# A nanobody against a PemK/MazF family toxin

A phenylalanine on a β-strand is the most distinctive residue of this site, which also takes in several loops and a C-terminal helix. The target is a PemK/MazF family toxin from a type II toxin-antitoxin system, and the binder is a nanobody.

Target sequence: MNNKYELGDIVWVKNILNKQSSININHLFVIISNNGEAIPVEYFGFVVSSNLSKSKFNSKFEYNEPLNKSSSNHLIKDSIVKCDVPYNIKSSEINYKIGSVDIEDLLRFLNSYKKFLKSN

Starting nanobody: QVQLQESGGGLVQAGGSLRLSCAASGTISSFNAFGWYRQAPGKQREWVAGILFNVFTDYADFVKGRFTISRDNAKNTVFLQMNSLKPEDTAVYYCNRKIGGGEKGYKPWGKGTQVTVSS

Every verdict on binding is a prediction drawn from a modelled interface, so structures and outcomes alike are computed rather than measured. Numbering runs sequentially along each chain and follows no antibody scheme. Each candidate is made from, and compared with, the best design so far, called the template.

## CDR3 and the target's loops and helix

The first candidate carries G101R in CDR3, where the binder's Gly101 hydrogen-bonds through its backbone to target Asp84. Versus the template, it is predicted to bind about equally well. Arg101 keeps a backbone bond to Asp84, adds a salt bridge to it and reaches target Lys60. However, the pose shifts and contacts with target Tyr113, Leu117 and Asn120 disappear, which may cancel the gains. Glycine stays.

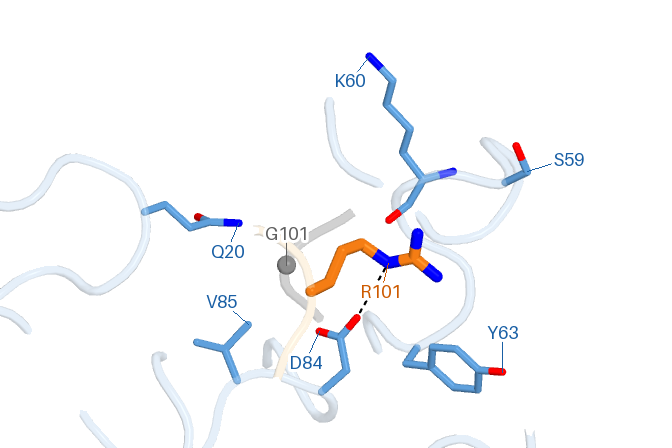
G101R near target Gln20, Lys60 and Asp84, with the old side chain gray, the new one orange and target residues blue. Dashes in these pictures mark polar contacts in a single prediction; the description keeps to bonds found in a majority of the models.

K98L replaces a CDR3 lysine that lies against target Phe116 and Leu117 and hydrogen-bonds to Ser119. After this substitution, the binder is expected to hold the target more loosely than the template does. No reliable pose emerges, so the reason is uncertain, but leucine cannot supply lysine's hydrogen bonds at the end of the helix.

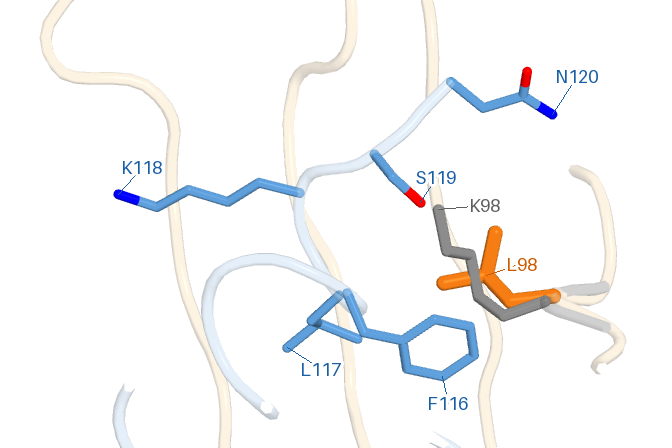
K98L laid onto the template's pose, beside target Phe116, Leu117 and Ser119.

## CDR1, CDR2 and the strands

In CDR1, F31D replaces a phenylalanine that has no lasting contact with the target. The modelled binder likely binds tighter, and this candidate becomes the template. Asp31 rests against target Lys19 and forms a salt bridge with it, so an idle position probably now contributes through complementary charge.

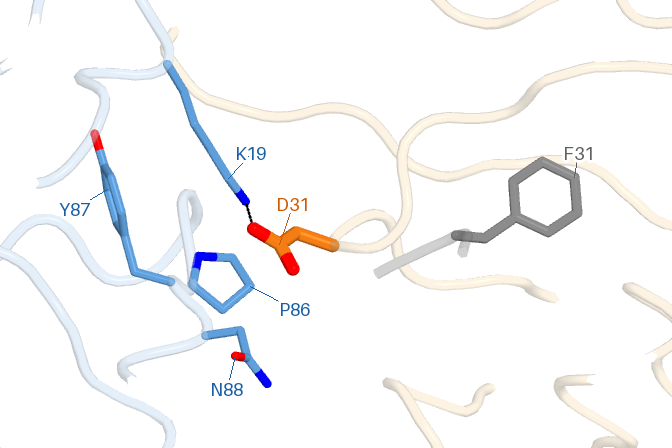
F31D near target Lys19, Tyr87 and Asn88, with the previous binder laid onto the new pose.

F53N changes a CDR2 residue whose ring leans on target Phe44, the strand phenylalanine. Predicted binding improves greatly, and the substitution is carried forward. Asn53 still meets Phe44 and also hydrogen-bonds to target Ser33, while binder Asp31 gains contacts with target Tyr87 and Asn88. The smaller, polar side chain appears to satisfy the serine and let CDR1 settle against the strand.

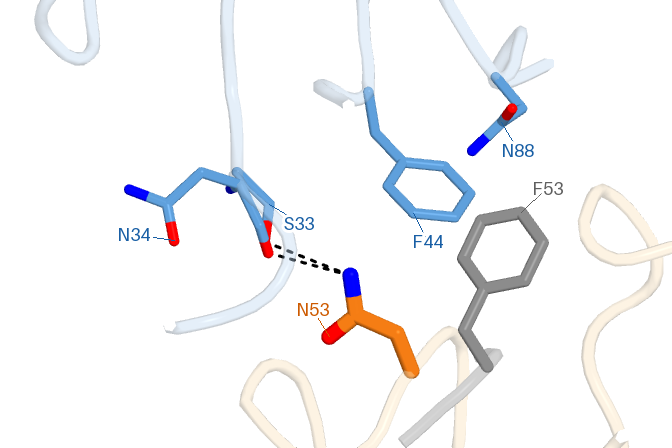
F53N among target Ser33, Asn34, Phe44 and Asn88.

N53L then exchanges that asparagine, with its contacts to Ser33 and Phe44, for a hydrophobic residue of similar size. Versus the template, this candidate is computed to bind far worse. Leu53 touches Phe44 but cannot hydrogen-bond through its side chain. Since phenylalanine shares that limitation, polarity seems to matter here beyond size alone.

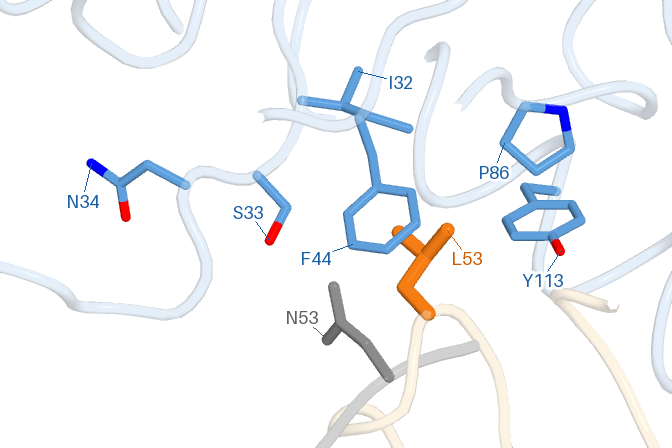
N53L with target Ile32, Ser33 and Phe44.

Next door, L52Y alters a leucine nestled among target Phe44, Pro86 and Tyr113. The binder is predicted to grip far more loosely than the template does. Tyr52 retains only Tyr113, and binder Asp31 loses its contact with Tyr87 and its bond to the Asn88 backbone. The rigid ring probably fits this hydrophobic patch poorly and disturbs CDR1.

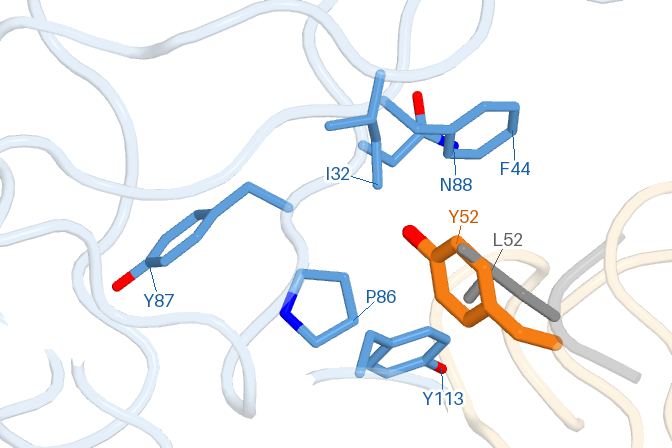
L52Y beside target Phe44, Pro86 and Tyr113.

S30N lengthens a CDR1 serine that only grazes target Phe44 and Asn88. In the model, the binder likely binds as before. Asn30 rests against Asn88 without a new hydrogen bond, apparently too little to matter, and the template keeps serine.

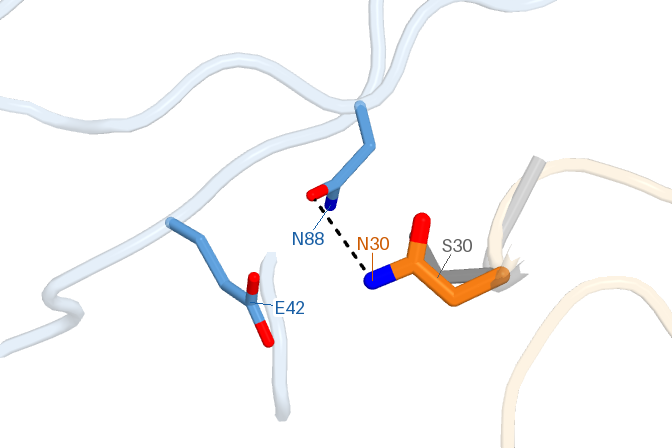
S30N near target Glu42 and Asn88.

## The helix and the adjoining hydrophobic patch

K98Y and G100T come together in CDR3. Binder Lys98 contacts target Phe116, Leu117 and Ser119, while Gly100 lightly brushes Asp84, Val85 and Phe116. Predicted binding with the pair worsens sharply. The complex cannot be placed with confidence, and neither substitution can be blamed alone, although losing the lysine is a feature shared with K98L.

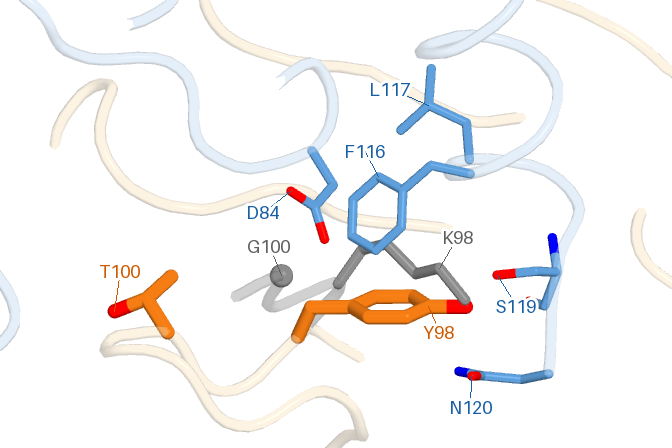
K98Y and G100T laid onto the template's pose, near target Asp84, Phe116 and Ser119.

Another pair, L52M and D58Q, changes the CDR2 leucine on the hydrophobic patch and an aspartate salt-bridged to target Lys118. Versus the template, the candidate is expected to bind about equally well, and it is not adopted. Met52 keeps the leucine's partners and adds target Ile32, while Gln58 gives up the salt bridge and lies against target Lys114. Flexible methionine seems to be accommodated, though the two effects could offset each other.

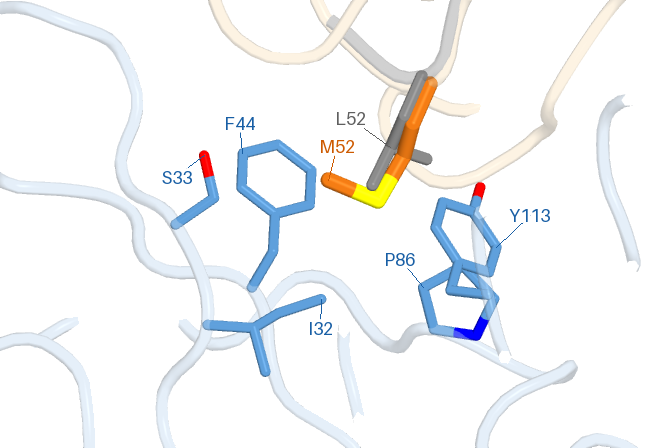
L52M among target Ile32, Phe44, Pro86 and Tyr113.

## The strands and their bordering loops

V55L enlarges a CDR2 valine that skims target Ser33, Asn34 and Gly36. The binder is predicted to hold on more tightly than the template does, so Leu55 is kept. Its own contacts, with target Asn34, Asn35 and Gly36, remain faint and do not explain the gain. The effect may be indirect, since binder Ser30 now hydrogen-bonds to target Asn88 and binder Phe56 meets Lys114.

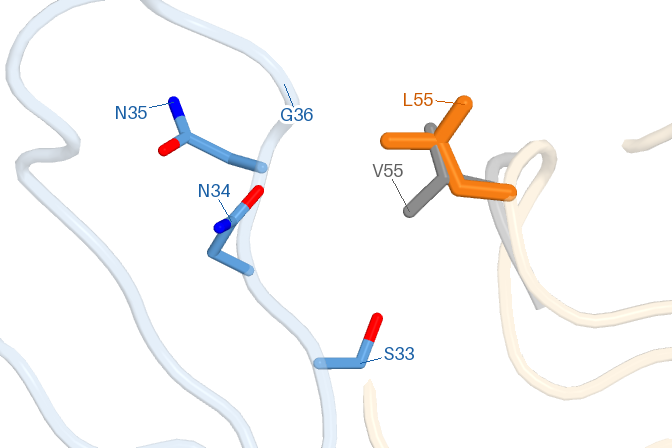
V55L beside target Ser33, Asn34, Asn35 and Gly36.

D31F restores the starting residue in CDR1. In this template, Asp31 pairs with target Lys19, touches Phe44, Tyr87 and Asn88, and hydrogen-bonds to the Asn88 backbone. The modelled binder likely binds far more loosely. Phe31 finds no stable partner, and the hydrogen bonds from binder Ser30 and Asn53 also vanish, suggesting that the aspartate helps to seat both loops.

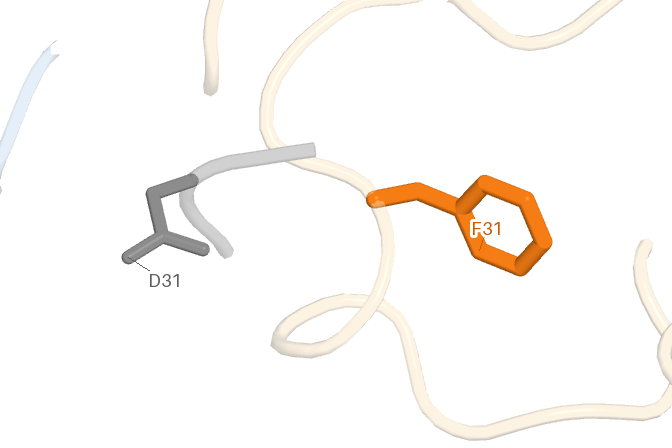
D31F with the previous binder laid onto the new pose and no target residue near enough to draw.

D31N replaces the same salt-bridging aspartate with its neutral amide. Computed binding worsens. Asn31 preserves the bond to the Asn88 backbone but loses the pairing with Lys19 and the surrounding packing. Because the two side chains are so alike in shape, the negative charge is probably what counts.

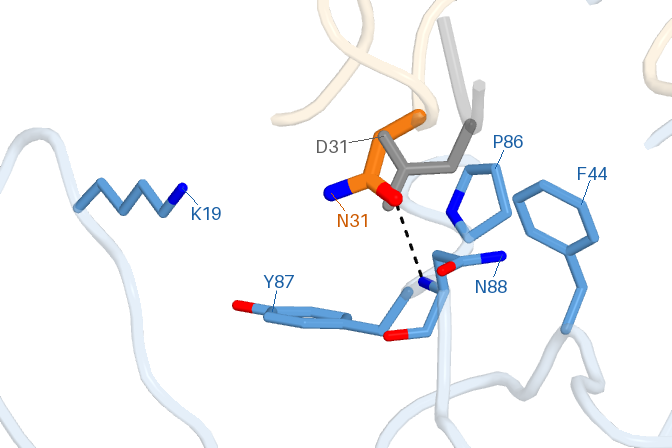
D31N with target Lys19, Phe44, Tyr87 and Asn88.

L52W puts tryptophan in place of the CDR2 leucine that contacts target Phe44, Pro86 and Tyr113. Versus the template, it is predicted to bind far worse. Trp52 keeps these partners and adds Ile32, yet binder Asp31 and Asn53 lose their hydrogen bonds to Asn88 and Ser33. As with tyrosine, a bulky ring seems to displace neighbouring polar contacts.

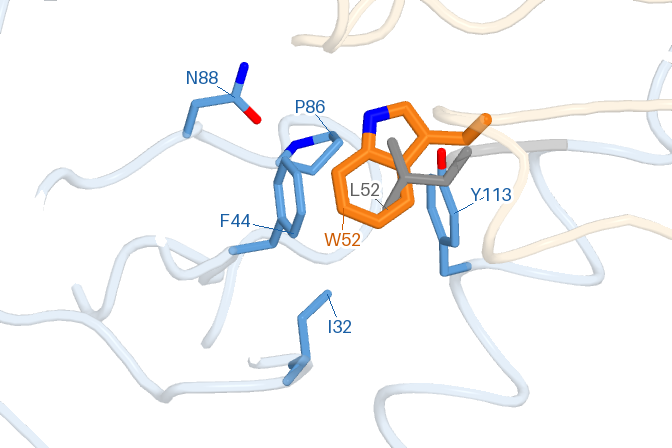
L52W among target Ile32, Phe44, Pro86 and Tyr113.

## CDR1 and CDR3 around Asp84 and the helix

G101T adds a branched side chain to the CDR3 glycine whose backbone bonds to target Asp84. The binder is expected to hold on more loosely than the template does. Thr101 hydrogen-bonds to target Gln20, Lys60 and Asp84 and touches Phe61, but binder Asn53 loses its bond to Ser33. As with arginine, local gains appear to come at a cost elsewhere.

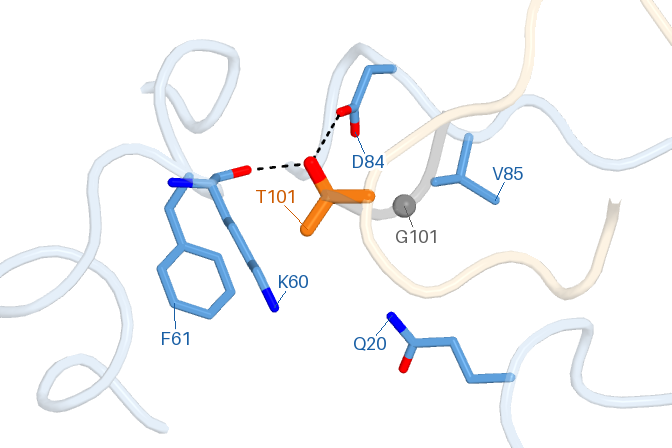
G101T near target Gln20, Lys60, Phe61 and Asp84.

A33K replaces a CDR1 alanine in marginal contact with target Tyr113 and Leu117. By prediction, the binder likely binds far more loosely. There is no dependable pose to inspect, but a long, charged side chain plausibly lacks room against this hydrophobic face of the helix.

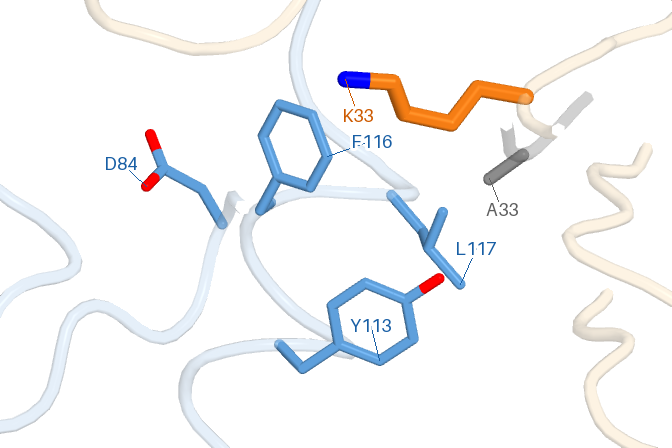
A33K laid onto the template's pose, near target Tyr113, Phe116 and Leu117.

N32Q in CDR1 and K107P in CDR3 change two residues that make no persistent contact with the target in the template. Predicted binding improves, and both are kept. Neither new residue engages the target steadily, but binder Tyr106 gains a hydrogen bond to the backbone of target Ser119, while binder Asp58 loses its salt bridge to Lys118. A change in loop shape or stiffness is possible, though the credit cannot be assigned to either substitution.

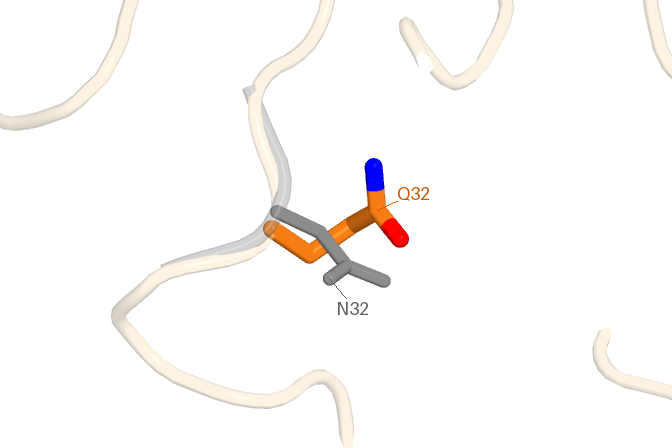
N32Q, with no target residue near enough to draw.

## What the site asks of a binder

The best design overall carries F31D, N32Q, F53N, V55L and K107P. It is predicted to bind far better than the starting nanobody, with a confidently modelled interface.

Final sequence: QVQLQESGGGLVQAGGSLRLSCAASGTISSDQAFGWYRQAPGKQREWVAGILNNLFTDYADFVKGRFTISRDNAKNTVFLQMNSLKPEDTAVYYCNRKIGGGEKGYPPWGKGTQVTVSS

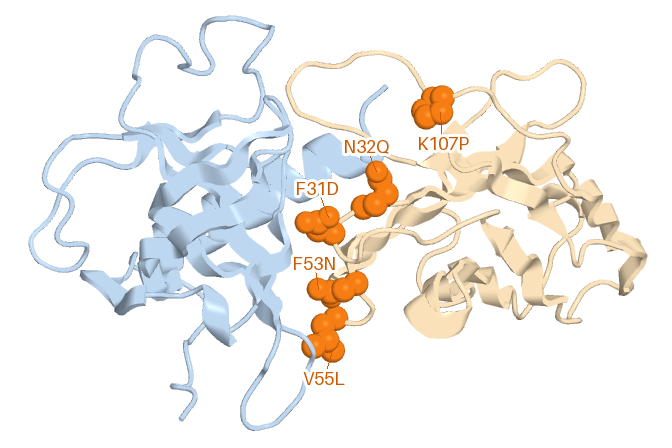
The whole final complex, with the target pale blue, the binder pale orange and side chains that differ from the start as orange spheres.

The predictions favor a hydrophobic centre flanked by well-placed polar groups. At the centre, binder position 52 suits an aliphatic side chain such as leucine against target Phe44, Pro86 and Tyr113. Beside it, position 31 prefers aspartate, which reaches target Lys19 and the Asn88 backbone, and position 53 prefers asparagine, which bonds to Ser33. Leucine is favored over valine at the peripheral position 55. Along the target's helix, binder Trp47 and Phe56 supply packing, although neither is varied here, and Lys98 and Tyr106 bond to Ser119 just beyond its end.

The predictions argue against large aromatics at binder position 52, hydrophobic residues at 31 or 53, lysine at 33, threonine at 101 and the loss of Lys98. Added contacts at one position are not expected to help when they cost the hydrogen bonds that seat the other loops.